# Stepwise edits to a minibinder against CbiX

The target is the bacterial cobalamin biosynthesis protein CbiX.

Target sequence: MVWLSRAFLDNEIRQESSMQAILLAAHGSRRAASNDEVRALTTHIAELLGESVPLVDAAFLELAKPSIAEGLESLIQRGATEIQIFPYFLAAGRHVVQDIPAEMAPIIAKYPQVTLRVATHLGANAALPQLIASALQSAP

Starting binder sequence: QEEKLSPEEIRRLWDRALYNLNFLLEFYKAKTKEAKSPEEFEAILKEFREKFKAIVEFMYKLLQQQ

Structure prediction before any mutation:
């Protein structure tokens, strides 16, 4: 039996450390302003979550950077050990079922010490009907 | 110089590796159902083998910590 240091195990392995991160996965748009709205949303989410989830980033399937795989790699390089991918889609179509998992597979193989989970997409979130109802009932 | 991982750390990393293997299995199981030719099927299996092997090699490194 051989004793191995943490540095001797791949560079990303850490003792008892757990750092949670969120990647908001959006479609992407040729309109830069649309992509910037998604990025601004992640800034707000990070402020709401505070130190319990120190990293919240946006990533895009098409037409904008980073790609989902690039965004995952960036979070891992910054120390994330558990990443929740939040599909920013109103419907569970090809993107939720096929495209996001396809981007995840190479990352899982490269970083087996990290857990990637896919959250319920926005459109199926149980809080969405209440959110919409509340917004329609709010006075300015 | 070298630090030994605690048994709890090894167990957590092992559980993460098992979770990741299950993800790969389900993903490649679905992907093989979409293969339209023997050549496409073989390419998918090659990808699966390479990714599965990477995780298993990590698991062997964890066993060497004991």
């Amino acid at each position: 039996m051989v004793w191995l240091s943490r540095a001797f195990l791949d560079n990303e392995i850490r003792q008892e450390s757990s750092m949670q991160a969120i990647l908001l996965a959006a479609h992407g748009s040729r309109r830069a302003a649309s992509n910037d709205e998604v990025r601004a949303l992640t800034t707000h989410i990070a402020e709401l979550l505070g130190e319990s989830v120190p990293l919240v980033d946006a990533a895009f399937l098409e037409l904008a950077k980073p790609s989902i795989a690039e965004g995952l790699e960036s979070l891992i390089q910054r120390g994330a050990t558990e990443i929740q991918i939040f599909p920013y889609f109103l419907a569970a179509g090809r993107h939720v079922v096929q495209d996001i998992p396809a981007e995840m597979a190479p990352i899982i193989a490269k970083y087996p010490q990290v857990t990637l989970r896919v959250a319920t997409h926005l459109g199926a979130n149980a809080a969405l009907p209440q959110l919409i109802a509340s917004a329609l009932q709010s006075a300015p | 110089q070298e630090e030994k991982l605690s048994p709890e750390e090894i167990r957590r990393l092992w559980d993460r590796a098992l979770y990741n293997l299950n993800f790969l299995l389900e993903f490649y199981k679905a992907k093989t159902k979409e293969a339209k030719s023997p050549e496409e099927f073989e390419a998918i299996l090659k990808e699966f083998r390479e990714k599965f092997k990477a995780i298993v090699e990590f698991m062997y490194k964890l066993l060497q910590q004991q």

All structures here are computed rather than measured, so every effect on binding is a prediction.

## Step 1. p.Ala17Leu

Binding is evaluated for p.Ala17Leu, which is predicted to weaken it. In the binder's first helix, Ala17 only grazes target Pro112, whereas leucine packs against it. Elsewhere, binder Glu3 and Arg16 lose their salt bridges to target Arg6 and Glu82. The larger side chain may crowd a close approach between the chains, although the contacts do not establish this. Ala17 stays.

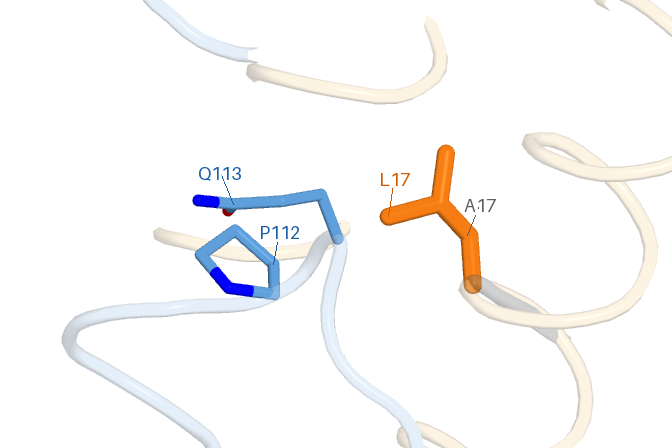
The p.Ala17Leu site beside target Pro112 and Gln113, with the old side chain in gray, the new one in orange and target residues in blue. Here and below, any dashes link polar atoms that lie close in one sampled model; some don't hold up in repeat predictions, and the text doesn't count them.

## Step 2. p.Tyr19Ser

With p.Tyr19Ser, the binder is expected to bind about as tightly as the parent. Tyr19, in the first helix, lies against Thr115 and Arg117 on a target strand, while the much shorter serine makes no lasting contact. The pose shifts, and binder Glu3 and Leu24 lose contact with target Arg6 and Ile108. The ring's packing appears dispensable in this parent, but the edit offers no gain and is dropped.

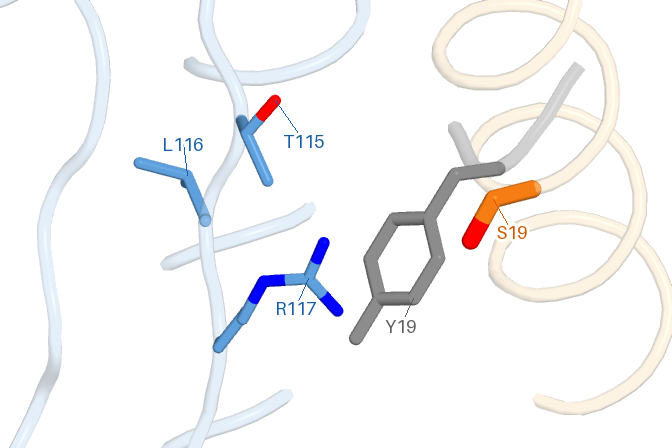
The p.Tyr19Ser site with target Thr115, Leu116 and Arg117.

## Step 3. p.Gln65Lys

The p.Gln65Lys variant's affinity is estimated to be close to the parent's. Near the binder's C-terminus, Gln65 packs against target Leu4 and Leu9 and hydrogen-bonds to the Leu4 backbone. Lysine keeps the packing, probably through its aliphatic stem, but loses the hydrogen bond. The salt bridge from binder Glu3 to target Arg6 also disappears. Neither polar contact seems to contribute much, and the parent is retained.

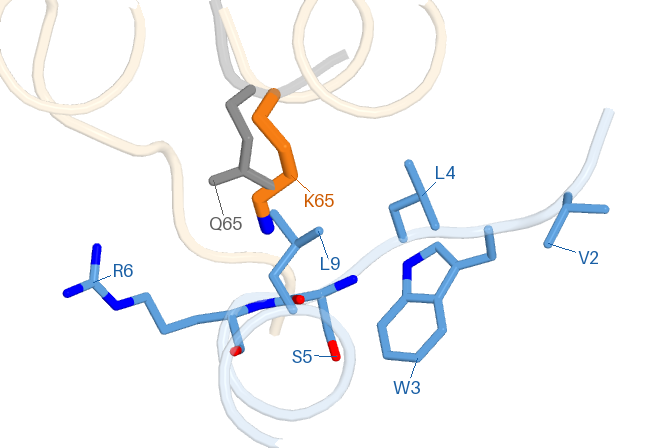
The p.Gln65Lys site near target residues Val2 to Arg6 and Leu9.

## Step 4. p.Phe27Tyr

The binder bearing p.Phe27Tyr performs like the parent in predicted binding. At this first-helix position, either ring rests on Pro101, Ala102 and Ala105 of a target helix, whose compact side chains offer a nonpolar surface. The added hydroxyl finds no hydrogen-bond partner on the target. Binder Ala54 gains contact with target Ala109, while binder Leu24 loses target Ile108. Phe27 is kept.

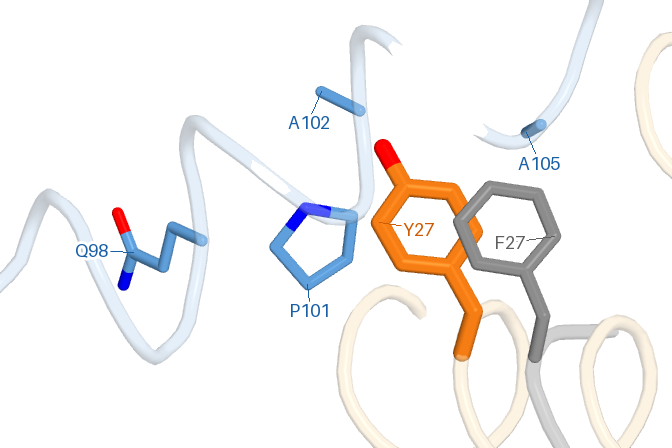
The p.Phe27Tyr site with target Gln98, Pro101, Ala102 and Ala105.

## Step 5. p.Lys51Tyr

Binding is evaluated for p.Lys51Tyr, which is predicted to strengthen it. From the binder's second helix, both lysine and tyrosine pack against target Ala105, Pro106 and Ala109. The partners are unchanged, but a broad ring plausibly covers this nonpolar patch better than a flexible, charged chain. Binder Ala54 also reaches target Ala109. The gain comes despite the loss of the binder's Glu3 and Arg16 salt bridges and its Leu24 contact with target Ile108. This variant becomes the parent.

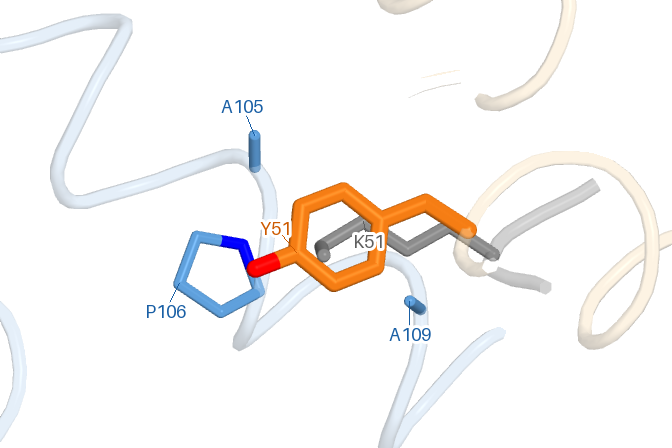
The p.Lys51Tyr site with target Ala105, Pro106 and Ala109.

## Step 6. p.Asn20Asp

With p.Asn20Asp, the binder is expected to bind far less tightly. Asn20, in the first helix, packs against target Ile108 and hydrogen-bonds to the backbone of target Pro112 and Val114. Aspartate retains the packing but not the bonds. It is nearly the same size, yet its carboxylate cannot donate hydrogen bonds to backbone carbonyls, which probably explains the loss. The pose shifts, and binder Arg16 replaces Tyr19 against target Thr115. The edit is discarded.

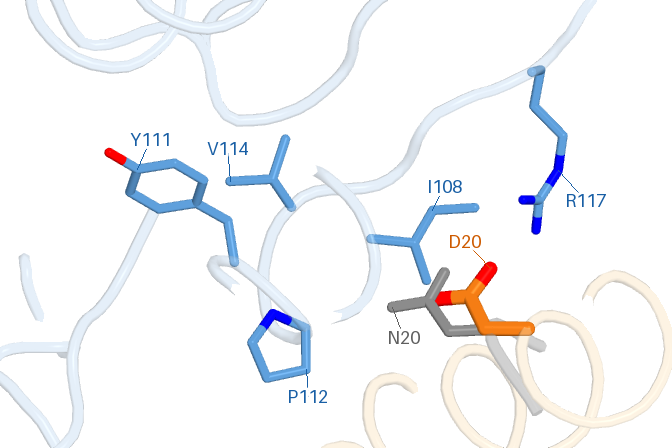
The p.Asn20Asp site with target Ile108, Tyr111, Pro112, Val114 and Arg117.

## Step 7. p.Glu9Ala

The estimated affinity of the p.Glu9Ala variant is similar to that of the parent. In the current parent, Glu9 lies early in the first helix and packs against target Ile13. Alanine has no persistent target contact. A charged side chain brushing a hydrophobic one probably provides little to lose. The parent is unchanged.

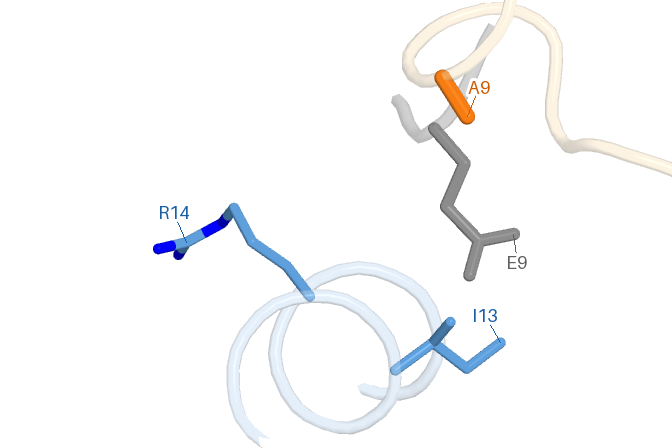
The p.Glu9Ala site near target Ile13 and Arg14.

## Step 8. p.Phe58Pro

The binder bearing p.Phe58Pro falls far below the parent in predicted binding. Phe58 extends from the second helix to target Phe8, Pro112 and Gln113, whereas proline touches only target Leu4. The pose shifts, and despite new contacts from the first helix, binder Asn20 loses its bond to the target Val114 backbone and binder Ile55 leaves target Pro112. Proline removes the aromatic surface and, lacking a backbone NH, may also distort the helix. The two effects cannot be separated here. Phe58 stays.

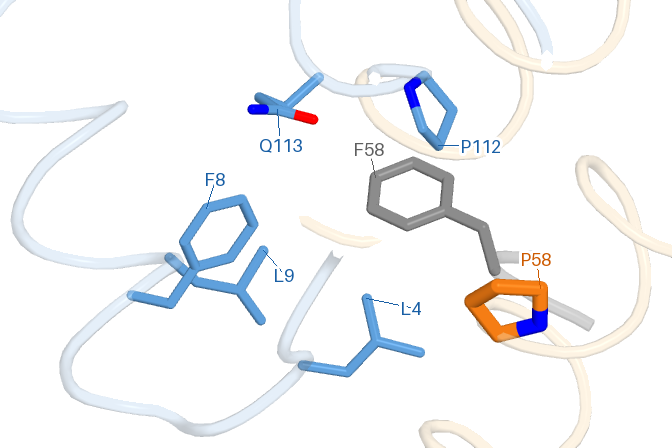
The p.Phe58Pro site with target Leu4, Phe8, Leu9, Pro112 and Gln113.

## Step 9. p.Glu2Asp

Binding is evaluated for p.Glu2Asp, which is predicted to neither help nor hurt. Glu2, in the binder's N-terminal loop, forms a backbone hydrogen bond with target Arg6, while the shorter aspartate holds no stable contact. Chain ends are often mobile, which may be why this bond counts for little. The edit is not carried forward.

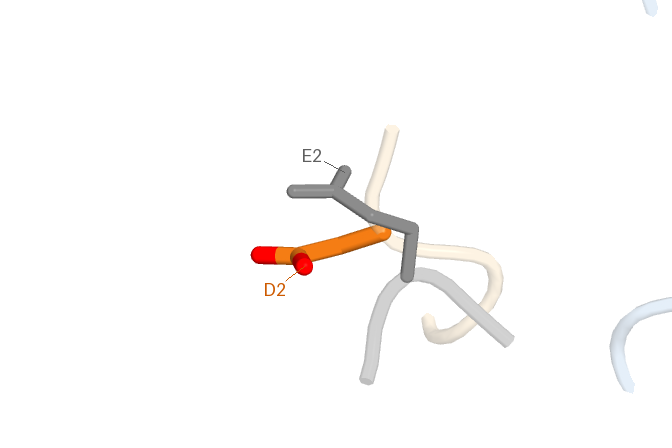
The p.Glu2Asp site, with the old binder laid onto the new pose and no target residue close enough to draw.

## Step 10. p.Ile55Val

With p.Ile55Val, the binder is expected to bind more tightly. Both branched, hydrophobic side chains pack from the second helix onto target Pro112, and binder Leu24 regains its contact with target Ile108. Valine is one methylene smaller and may let the helices settle more closely against the target. The contacts alone do not explain the gain, since the Leu24 contact was lost earlier without evident cost. Val55 joins Tyr51 in the new parent.

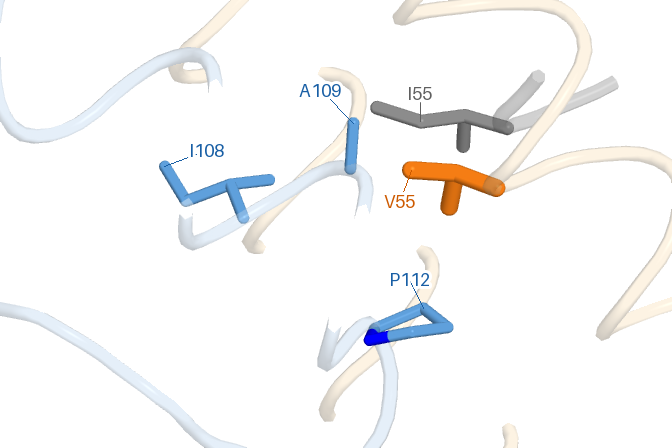
The p.Ile55Val site with target Ile108, Ala109 and Pro112.

## Step 11. p.Asn20Thr

The p.Asn20Thr variant's affinity is estimated to be far lower than the parent's. Asn20 again packs on target Ile108 and bonds to the backbone of target Pro112 and Val114. With threonine, the complex cannot be modeled reliably, so no new contacts can be assigned. Threonine is uncharged but shorter and branched, and its hydroxyl presumably cannot reproduce the amide's reach and geometry. Asn20 is retained.

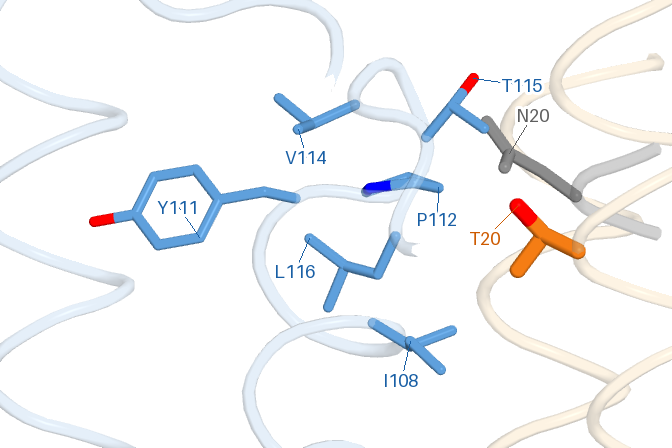
The p.Asn20Thr site with target Ile108, Tyr111, Pro112, Val114, Thr115 and Leu116.

## Step 12. p.Gln64Arg

The binder bearing p.Gln64Arg is predicted to perform much like the parent. Position 64 lies at the end of the second helix, where neither glutamine nor arginine engages the target consistently. The pose shifts, but the added positive charge finds no partner, which fits the neutral result. The parent stands.

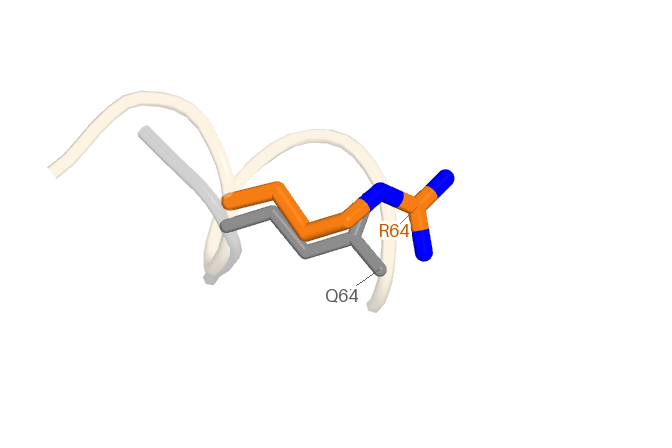
The p.Gln64Arg site, with the old binder laid onto the new pose and no target residue near enough to show.

## Step 13. p.Phe58Tyr

Binding is evaluated for p.Phe58Tyr, which leaves it about the same in the prediction. Tyrosine packs against target Pro112 and Gln113 just as phenylalanine does, and its hydroxyl adds no bond to the target. Together with step 8, this suggests that a helix-compatible aromatic residue suits the position, with or without a polar tip. Phe58 is kept.

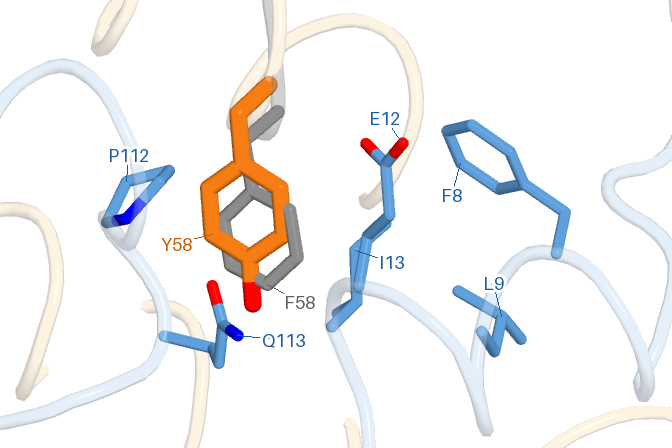
The p.Phe58Tyr site with target Phe8, Leu9, Glu12, Ile13, Pro112 and Gln113.

## Step 14. p.Leu13Trp

With p.Leu13Trp, tighter binding is expected. Leu13, in the first helix, packs against target Ile13 and Gln113, while tryptophan keeps only Gln113. The pose shifts and new contacts form nearby. Binder Ala17 makes a backbone-to-backbone hydrogen bond with target Pro112, binder Asn20 adds a bond to the target Leu116 backbone, and binder Val55 reaches target Ile108. The benefit may therefore be indirect, with the large indole seating the binder better along the target's loop and strand. Trp13 is carried forward with Tyr51 and Val55.

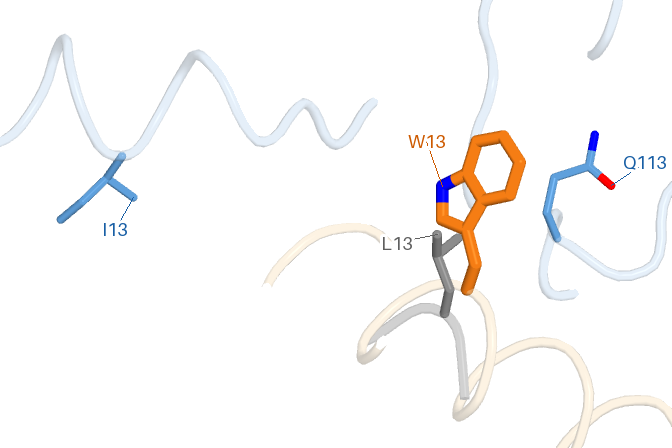
The p.Leu13Trp site with target Ile13 and Gln113.

## Step 15. p.Glu8Arg

The affinity of the p.Glu8Arg variant is estimated to remain near the parent's. Glu8, early in the first helix, sits close to the like-charged target Glu16. Arginine removes that pairing, but the pose shifts and it forms no salt bridge or other lasting contact. Any repulsion is probably weak at this edge of the interface, where water can screen it. The edit is not adopted.

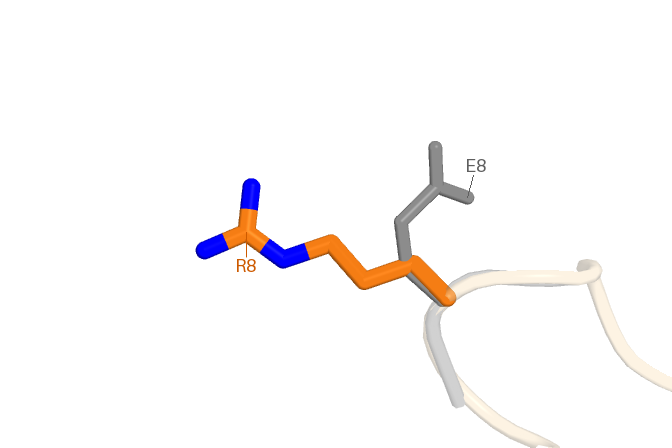
The p.Glu8Arg site, with the old binder laid onto the new pose and no target residue close enough to draw.

## Step 16. p.Tyr19Ser

The binder bearing p.Tyr19Ser underperforms the current parent in predicted binding. Tyr19 now hydrogen-bonds to target Arg117 as well as packing against it and Thr115. Serine keeps a bond to Arg117 but loses the packing. The pose shifts, and although binder Phe27 gains target Ala105, binder Arg16 leaves target Gln113 and binder Ala17 loses its backbone bond to target Pro112. The same edit was neutral in step 2, so the ring seems to matter once it supports this newer arrangement. Tyr19 stays.

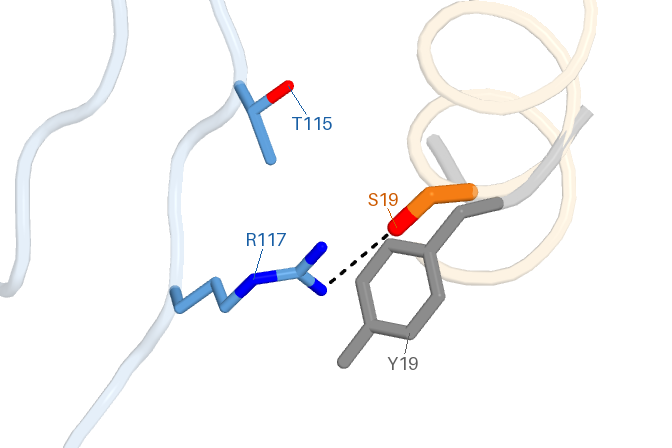
The p.Tyr19Ser site with target Thr115 and Arg117, the old binder laid onto the new pose.

## Step 17. p.Arg12Ile

Binding is evaluated for p.Arg12Ile, which is predicted to make little difference. Arg12, in the first helix, packs against target Glu16 and forms a salt bridge with it. Isoleucine maintains no contact with the target. As in step 15, charge near this target loop residue seems unimportant, perhaps because pairing barely repays the loss of hydration. The parent is retained.

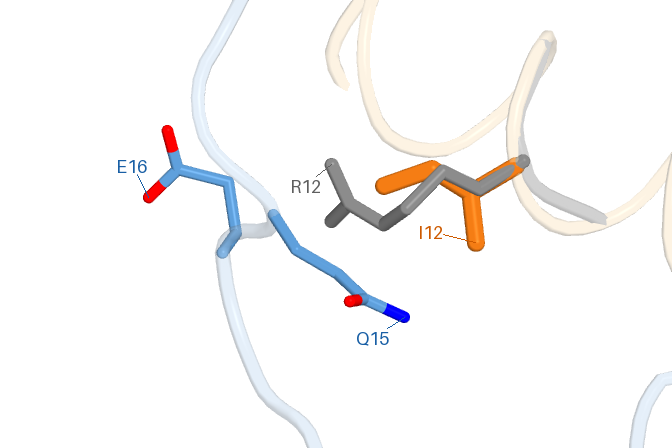
The p.Arg12Ile site near target Gln15 and Glu16, with the old binder laid onto the new pose.

## Step 18. p.Asn20Ala

With p.Asn20Ala, the binder is expected to bind much more weakly. Asn20 now bonds to the backbone of target Pro112, Val114 and Leu116 and packs on target Ile108. Alanine merely rests against Pro112. The pose shifts, and binder Tyr19 trades its bond to target Arg117 for one to the Leu116 backbone. Binder Val55 and Phe58 lose target Ile108 and Gln113, respectively, and new packing by binder Leu5 and Trp13 does not compensate. Like aspartate and threonine, alanine lacks the amide that appears to anchor the interface. The edit is discarded.

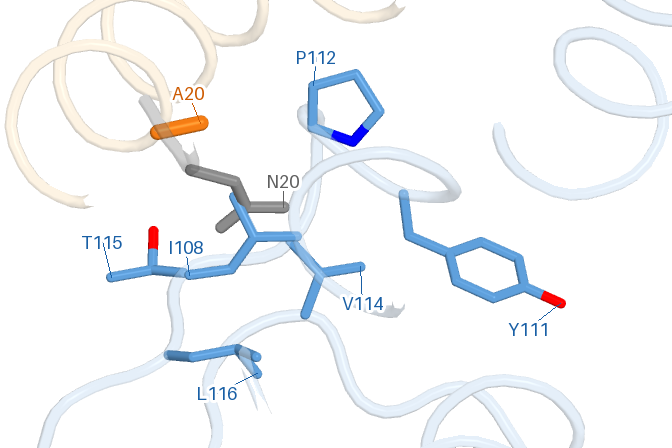
The p.Asn20Ala site with target Ile108, Tyr111, Pro112, Val114, Thr115 and Leu116.

## The final design and what the target favors

The best design is the step 14 variant, p.Leu13Trp + p.Lys51Tyr + p.Ile55Val. It is predicted to bind far better than the starting binder, with a confidently modeled interface.

Final binder sequence: QEEKLSPEEIRRWWDRALYNLNFLLEFYKAKTKEAKSPEEFEAILKEFREYFKAVVEFMYKLLQQQ

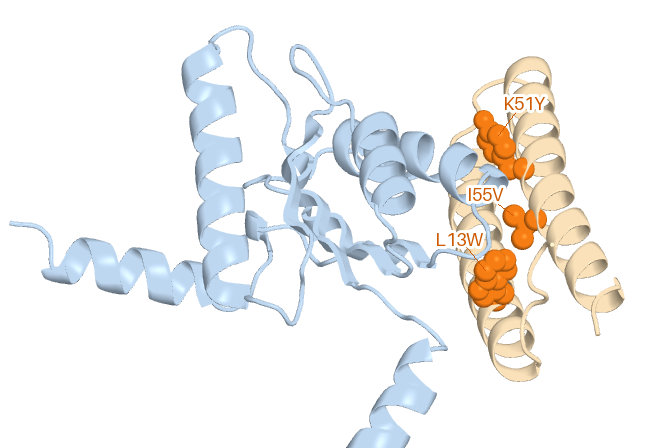
The whole final complex, with the target in pale blue, the binder in pale orange and side chains that differ from the start as orange spheres.

The predictions favor, above all, asparagine at binder position 20, where it hydrogen-bonds to the target backbone at Pro112, Val114 and Leu116. Around it, they favor tryptophan at binder position 13 against target Gln113, alanine over leucine at 17 beside target Pro112 and, in the final pose, tyrosine at 19 over target Thr115 and Arg117.

The target's helical face from Pro101 to Ala109, together with Pro112, favors nonpolar cover of suitable size. On the binder, this means tyrosine over lysine at 51, valine over isoleucine at 55, and either phenylalanine or tyrosine at 27 and 58. Binder Phe23 and Leu24 also pack on this face, and binder Arg16 and Glu34 hydrogen-bond to target Gln113 and Gln98, but these positions remain untested.

The predictions argue against replacing binder Asn20, placing proline at 58, putting leucine at 17 or trimming Tyr19 once the surrounding contacts have formed. Edits to the binder's termini and peripheral charges, at positions 2, 8, 9, 12, 64 and 65, offer little predicted gain.